Student: The target is a DUF503 domain-containing protein from Planctomycetota: MLKVGILQLHIEIPWAESLKDKRSVIKSIKDKTRRRFNVSISEFDNLDVPNGASLAIVMAGTDAKYILGALDKFRETMREWPEANLIDHQVEIL

The starting antibody Fv has heavy (HC) and light (LC) chains, each numbered sequentially: VH: QVQLVQSGAEVKKPGASVKVSCKASGYTFTNYFMNWMRQAPGQGLEWMGWILPRSGKTKYADKFQGRVTFTLDTSISTAYMELSRLRSDDTAVYYCARALYPGDPFPAYWGQGTLVTVSS VL: DVVMTQSPLSLPVTLGQPASISCRSSQSLLLTKGYNYLHWYLQKPGQSPQLLIYKASYRASGVPDRFSGSGSGTDFTLKISRVEAEDVGVYYCMQSVKAPHTFGQGTKLEIK

The two are predicted to dock like this:
């Protein structure tokens, strides 16, 4: 049976002064995430805000417990991200 | 253990320049913002700016723009602050301070300070 | 520039008694909806400043739990539950939400 996990992350980049600064940070997050996790990742809100971003992380599978564990592990790596501060998250399984 | 060791006190005449060094140890030098602050005798703290080590990007407080330059020499893990066209009111203790986390510039680990005296 | 206003500027305290320092900013230090970029420093006599509290309420490593920070937006408070002799010095709040980053005027804490 198909399960889809959705993790929303809301981050702040207090040092960023331009969208170029932000794009560099977001690219770094996307690249590292795709190398380490089998997920889709994209920015979905605050696209024109240079010091904030909202990211969607999506995982498909058949085991809800496994999906939640993987998304939780990813969220923990974001708590220590060197270029951005995680401020809020929401998770759901469909 | 993070350590920041600054160069020694300097006496300068008005119109001269000063370059203060800040040698870092105990961490990966290029991963953290380096801030510069100063404190005039008997006065409060004043932020001068930061340098972002990954890109070399700098931010200077507007009042110092055009007179201050921050640089890095990564081969010796050393940050530099140069202030030109010195005036008597530039007399202060100058501090370097490393950020707590790489992505967040606020100062956490401070050098011992460098007294720069500008007198005629 | 963001103006940081501390109160009181001079704070004589009896050993073992609580102390409270207020910091008010001219604009919100809450960047998007997450952290307040307000930090507290102590400068002991003859020393460099040291970080006490960051992002309004997080204690830096090695800072005793008698120190606490609270507040959000524009109004922030540093509290010391029981003042000890080693707490003497000048306390500064500092904002890092907007360049130029700015400090409050300082609050000199003394044992009376």
């Amino acid at each position: 049976m198909l399960k889809v996990g959705i993790l929303q992350l809301h981050i702040e980049i207090p040092w960023a002064e331009s969208l170029k600064d932000k794009r560099s940070v977001i690219k770094s997050i996307k690249d590292k995430t795709r190398r380490r996790f089998n997920v889709s990742i994209s920015e979905f809100d605050n696209l024109d805000v240079p010091n904030g971003a909202s990211l969607a992380i999506v995982m498909a599978g058949t085991d809800a417990k496994y999906i939640l564990g993987a998304l939780d592990k990813f969220r923990e790596t974001m708590r220590e991200w060197p270029e951005a501060n995680l401020i809020d998250h929401q998770v759901e399984i469909l | 253990q993070v350590q920041l060791v600054q160069s020694g006190a300097e006496v300068k005449k008005p119109g001269a320049s000063v370059k203060v060094s800040c040698k870092a140890s105990g961490y990966t030098f290029t991963n953290y913002f380096m801030n510069w602050m100063r404190q005039a005798p008997g006065q409060g703290l004043e932020w001068m700016g930061w340098i972002l080590p990954r890109s070399g990007k700098t931010k200077y407080a507007d009042k110092f723009q055009g007179r201050v330059t921050f640089t890095l020499d990564t081969s010796i893990s050393t940050a530099y602050m140069e202030l030109s066209r010195l005036r008597s009111d530039d007399t202060a203790v100058y501090y370097c301070a490393r950020a707590l986390y790489p992505g967040d510039p606020f100062p956490a680990y401070w050098g011992q300070g460098t007294l720069v005296t500008v007198s005629s | 520039d963001v103006v940081m206003t501390q109160s009181p500027l001079s704070l004589p305290v009896t050993l073992g008694q609580p102390a409270s320092i207020s910091c008010r900013s001219s604009q919100s230090l809450l960047l998007t909806k997450g952290y307040n970029y307000l930090h507290w420093y102590l400068q002991k006599p003859g020393q460099s400043p040291q970080l006490l509290i960051y992002k309004a309420s997080y204690r830096a490593s090695g800072v005793p739990d008698r120190f606490s920070g609270s507040g959000s937006g524009t109004d922030f408070t540093l509290k010391i539950s029981r003042v000890e002799a080693e707490d003497v010095g000048v306390y500064y709040c500092m904002q890092s939400v907007k360049a130029p980053h700015t400090f409050g005027q300082g609050t000199k804490l003394e044992i009376k």

Tutor: The structures and each replacement's effect on binding are computed, not measured.

Student: Were the binder to carry LC Y35F, how would it fare?

Tutor: Likely on par with the start, which remains our baseline. Phenylalanine keeps the packing against target Ile87 and the backbone hydrogen bond to target Glu12, so the hydroxyl seems dispensable.

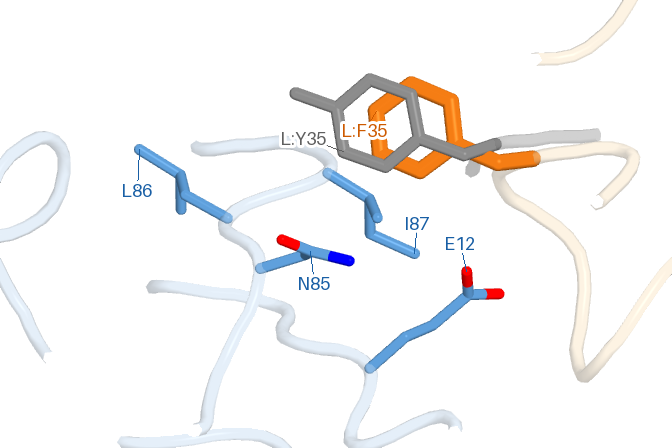
LC Y35F, with the old side chain gray, the new one orange, and target residues including Glu12 and Ile87 blue. Throughout, dashed lines are the polar contacts of just the one model drawn; only those that persist from model to model count as bonds in the text.

Student: Is HC K57Y with HC K59Y a gain, a loss or neutral?

Tutor: A large predicted loss. The lysines form salt bridges with target Asp21 and Glu17, respectively. Removing both charges plausibly hurts, but the mutant cannot be placed reliably, so its contacts are unknown.

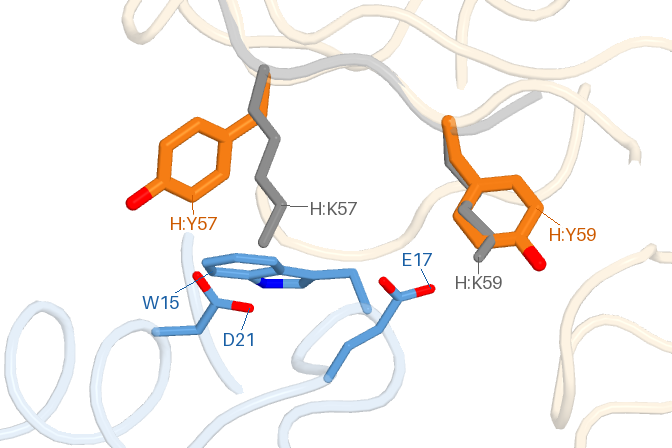
HC K57Y and K59Y laid onto the earlier pose, beside target Trp15, Glu17 and Asp21.

Student: Does HC P105A favour or disfavour binding?

Tutor: Neither, by prediction. Proline and alanine both only graze target Trp15.

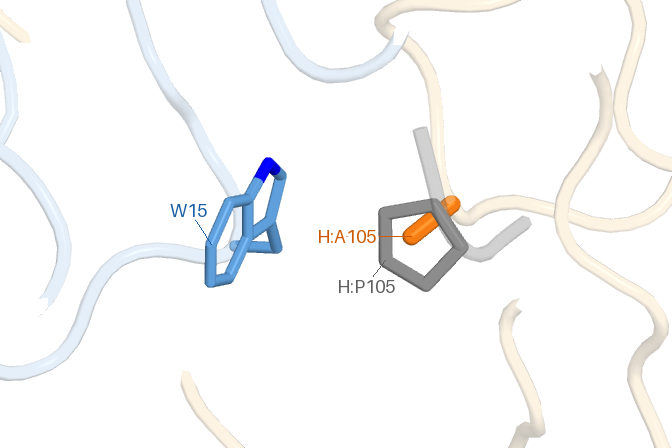
HC P105A beside target Trp15.

Student: How would HC K59N with LC T32N fare?

Tutor: Likely level with the baseline. HC Asn59 swaps the salt bridge to target Glu17 for a hydrogen bond, while LC Asn32 gives up target Glu12 and bonds to target Asn51. The new polar contacts may offset the old.

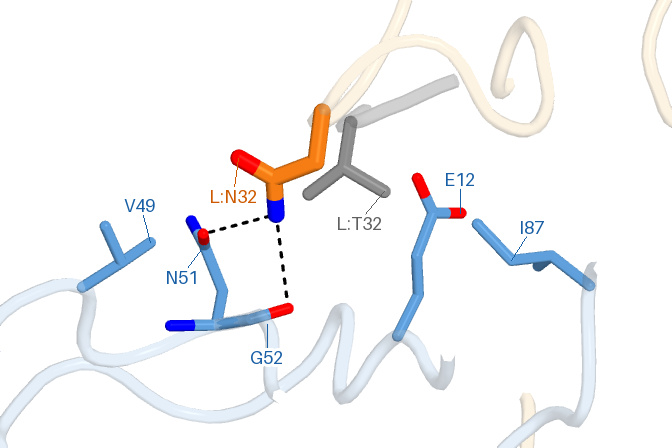
LC T32N near target Glu12 and Asn51.

Student: How would you label HC D104Q with LC Y37H?

Tutor: A predicted gain, and both enter the baseline. HC Gln104 keeps aspartate's hydrogen bond to the target's Asn85, adds one to its Glu12, and packs against its Pro14 and Asn85. LC His37 retains tyrosine's contacts with target Glu12 and Pro14 but loses Asn85, while LC Thr32 and Gly34 lose their bonds to that glutamate. Removing a negative charge near it may help, though the replacements share the credit.

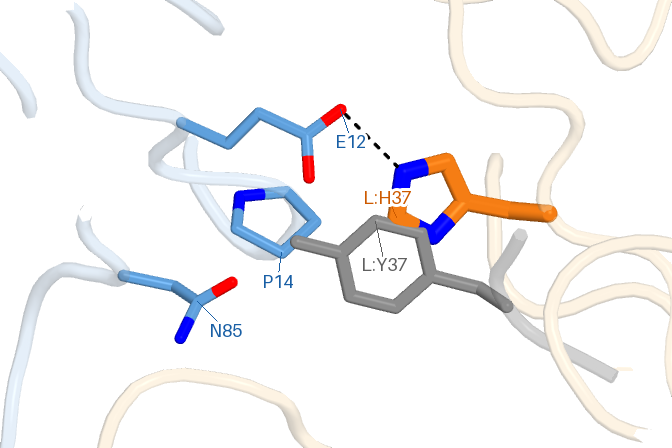
LC Y37H with target Glu12, Pro14 and Asn85.

Student: What do HC R54Y and LC G34A do for binding?

Tutor: They are expected to favour it, and both are kept. HC Arg54 sits near the target's Lys32, positive against positive. Tyrosine hydrogen-bonds to that lysine instead and extends its packing from target Pro82 to Glu83. LC Ala34 brushes target Glu12 and Ile87, where glycine has no lasting contact. Relieved repulsion is a plausible reason, but alanine may contribute.

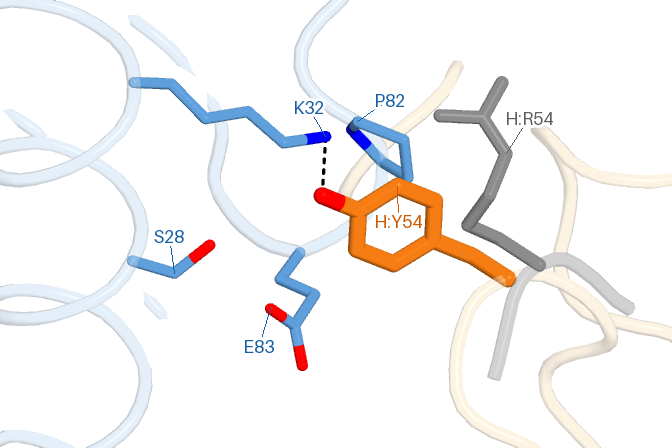
HC R54Y with target Lys32, Pro82 and Glu83.

Student: Suppose the binder carries HC Q104K and LC H37Y.

Tutor: It likely fares far worse than the baseline. HC Lys104 still rests against target Asn85 but lacks glutamine's hydrogen bond. LC Tyr37 keeps the bond to target Glu12 and loses the packing against Pro14.

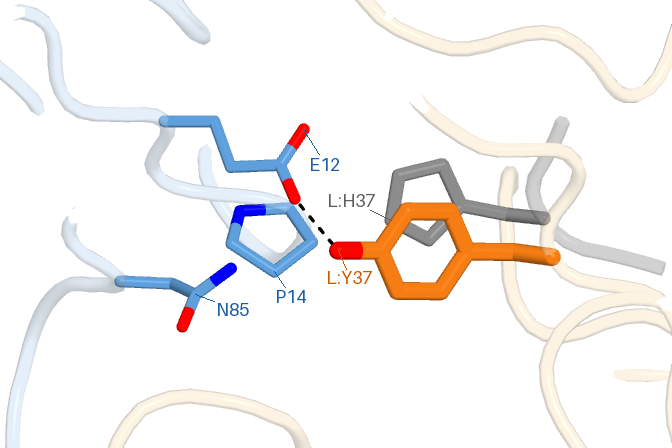
LC H37Y in the double mutant, with target Glu12, Pro14 and Asn85.

Student: And LC H37Y alone: gain, loss or neutral?

Tutor: Computed as neutral, so histidine stays. Either ring bonds to target Glu12 and touches Pro14. That implicates HC Lys104 in the previous loss, alone or in combination with the tyrosine.

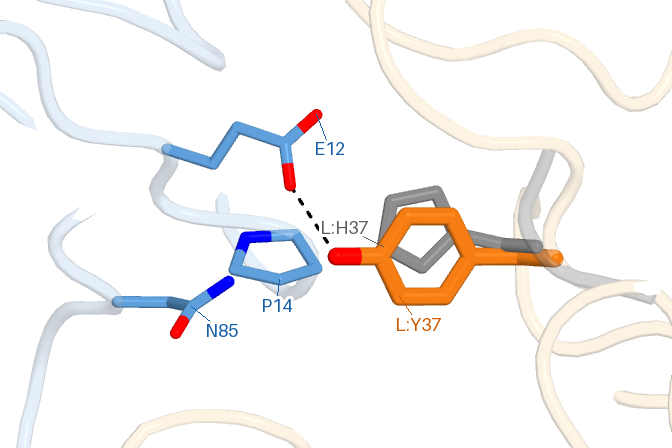
LC H37Y alone, with target Glu12, Pro14 and Asn85.

Student: Does HC Y101E help or hinder binding?

Tutor: It is predicted to help, and joins the baseline. Tyrosine has no consistent partner, whereas glutamate hydrogen-bonds to target Asn85, as the backbone of HC Pro102 now does too. These bonds apparently outweigh the one lost between HC Tyr54 and target Lys32.

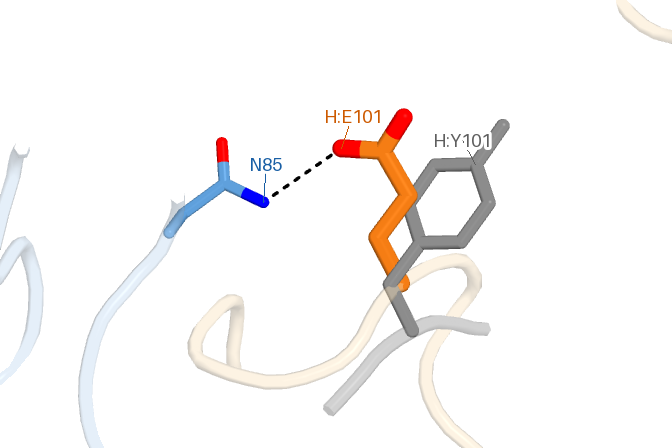
HC Y101E beside target Asn85.

Student: How would HC Y54H with LC L31Y compare?

Tutor: Likely far worse. The smaller HC His54 keeps target Pro82 but loses Glu83. LC Tyr31 adds target Glu12 to leucine's contacts with Pro14 and Asn51, while LC Thr32 comes away from that asparagine. Lost packing or added bulk could be responsible.

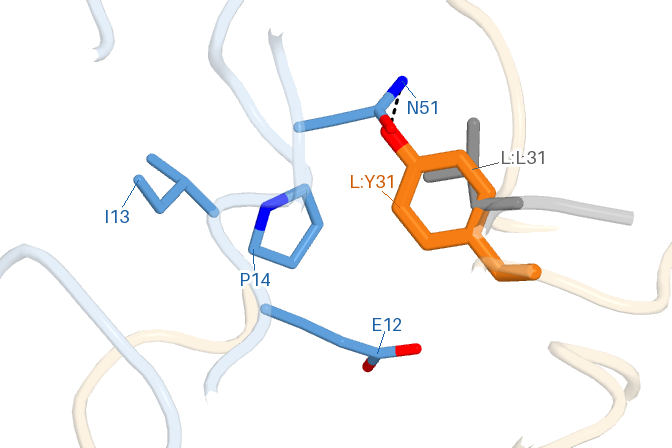
LC L31Y with target Glu12, Pro14 and Asn51.

Student: Which label fits HC F33M?

Tutor: A predicted loss. Both side chains lie against target Trp15, but an aromatic ring may suit the flat indole better than flexible methionine. Contacts appear elsewhere, though LC Lys55 loses its hydrogen bond to target Asn85.

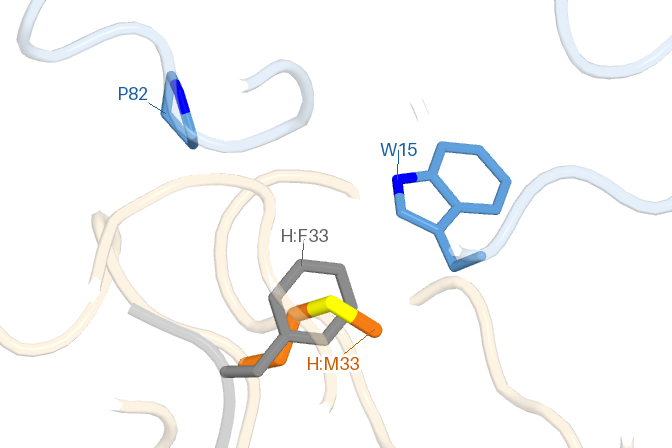
HC F33M with target Trp15 and Pro82.

Student: Do HC E101D and HC G103R together favour or disfavour binding?

Tutor: They strongly disfavour it in the prediction. In the baseline, HC Glu101 bonds to target Asn85, and HC Gly103 pairs backbone to backbone with target Pro82. The mutant has no trustworthy modelled arrangement, so a too-short aspartate or a crowding arginine is only conjecture.

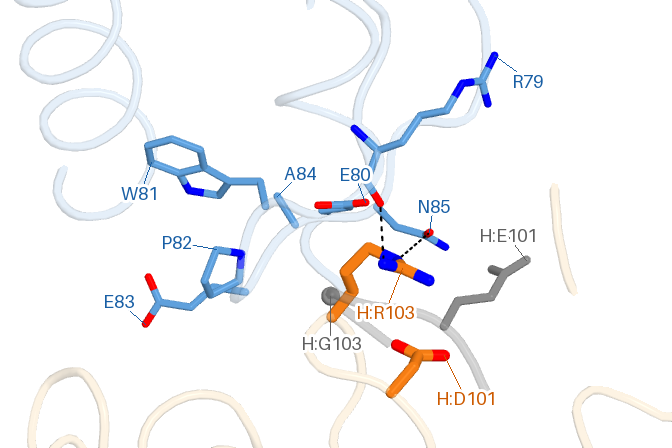
HC G103R and E101D with the target stretch from Arg79 to Asn85.

Student: Where would HC P102E with LC L31I stand?

Tutor: Likely below the baseline. HC Glu102 still touches target Glu80 but lacks proline's backbone bond to target Asn85, which also loses its bonds with HC Glu101 and LC Lys55. LC Ile31 keeps leucine's contacts and adds target Glu12. Proline may hold the loop in shape, but neither replacement is isolated.

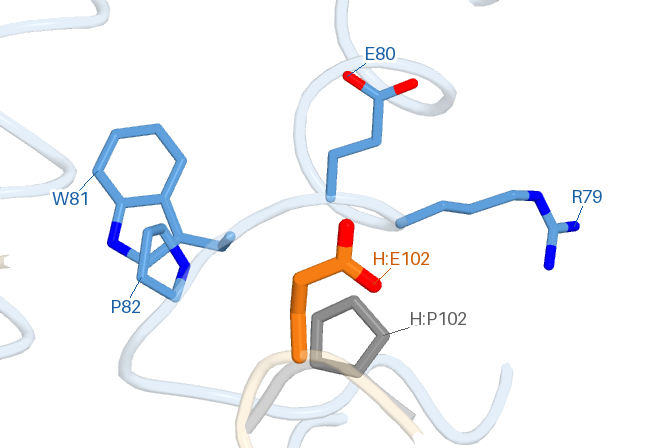
HC P102E near target Glu80 and Pro82.

Student: Gain, loss or neutral for HC Q104E?

Tutor: Predicted neutral, so glutamine stays. Glutamate keeps the packing against target Asn85 but loses the hydrogen bond and brings a like charge near target Glu12. The contacts don't explain why this is tolerated, and it weakens the idea that charge matters much here.

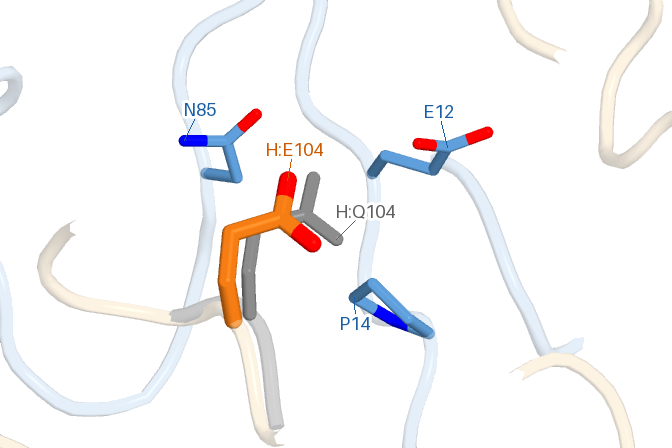
HC Q104E with target Glu12, Pro14 and Asn85.

Student: What does HC P105T do for binding?

Tutor: It is modelled to favour it, and is kept. Proline lies against target Pro14, whereas threonine packs against target Trp15. LC Lys55 trades its bond to target Asn85 for a salt bridge with Glu12, while LC Thr32 loses its bond to that glutamate. Threonine may reach the indole better than alanine does, though their baselines differ.

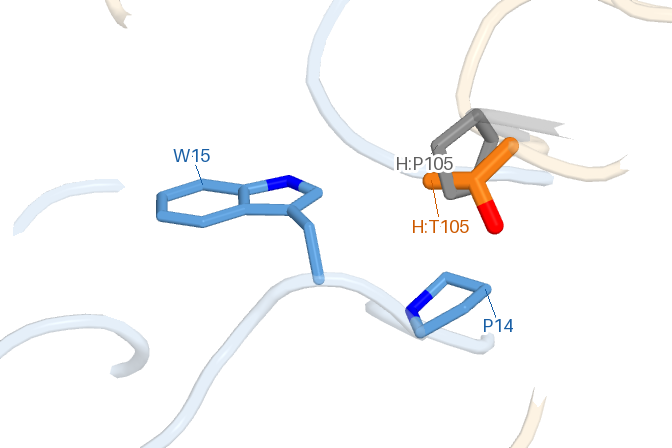
HC P105T with target Pro14 and Trp15.

Student: Which design ranks highest overall?

Tutor: That last mutant, predicted to bind far better than the start. It carries HC R54Y, Y101E, D104Q and P105T, with LC G34A and Y37H: VH: QVQLVQSGAEVKKPGASVKVSCKASGYTFTNYFMNWMRQAPGQGLEWMGWILPYSGKTKYADKFQGRVTFTLDTSISTAYMELSRLRSDDTAVYYCARALEPGQTFPAYWGQGTLVTVSS VL: DVVMTQSPLSLPVTLGQPASISCRSSQSLLLTKAYNHLHWYLQKPGQSPQLLIYKASYRASGVPDRFSGSGSGTDFTLKISRVEAEDVGVYYCMQSVKAPHTFGQGTKLEIK

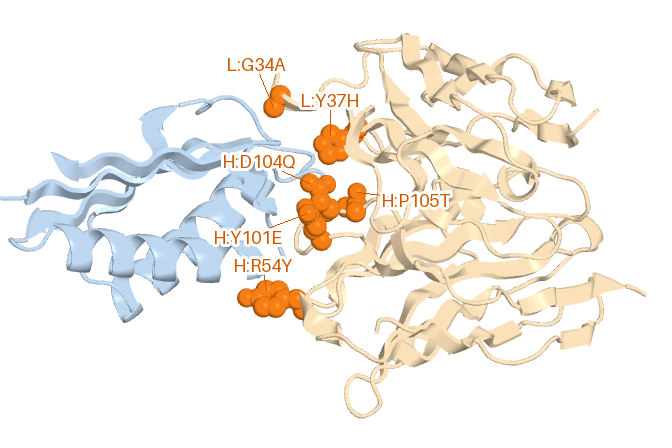
The final complex, target pale blue and binder pale orange, with side chains that differ from the start as orange spheres.

Student: What does this target want from a binder?

Tutor: The predictions favour packing around target Trp15, from aromatic HC Phe33 and Trp50 and compact HC Thr105, and against target Pro82 and Glu83, from uncharged HC Tyr54. They favour hydrogen-bonding partners for target Asn85 and Glu12, supplied by HC Glu101, HC Gln104 and LC His37. Positive HC Lys59 and LC Lys55 meet target Glu17 and Glu12, while LC Leu31 and Tyr35 cover the nonpolar target Pro14 and Ile87.

They argue against methionine at HC 33, lysine at HC 104, and turning both HC Lys57 and Lys59 into tyrosine. Less certainly, since the evidence comes from paired replacements, they favour keeping HC Pro102 and Gly103, whose backbones bond to the target, and avoiding a bulky ring at LC 31.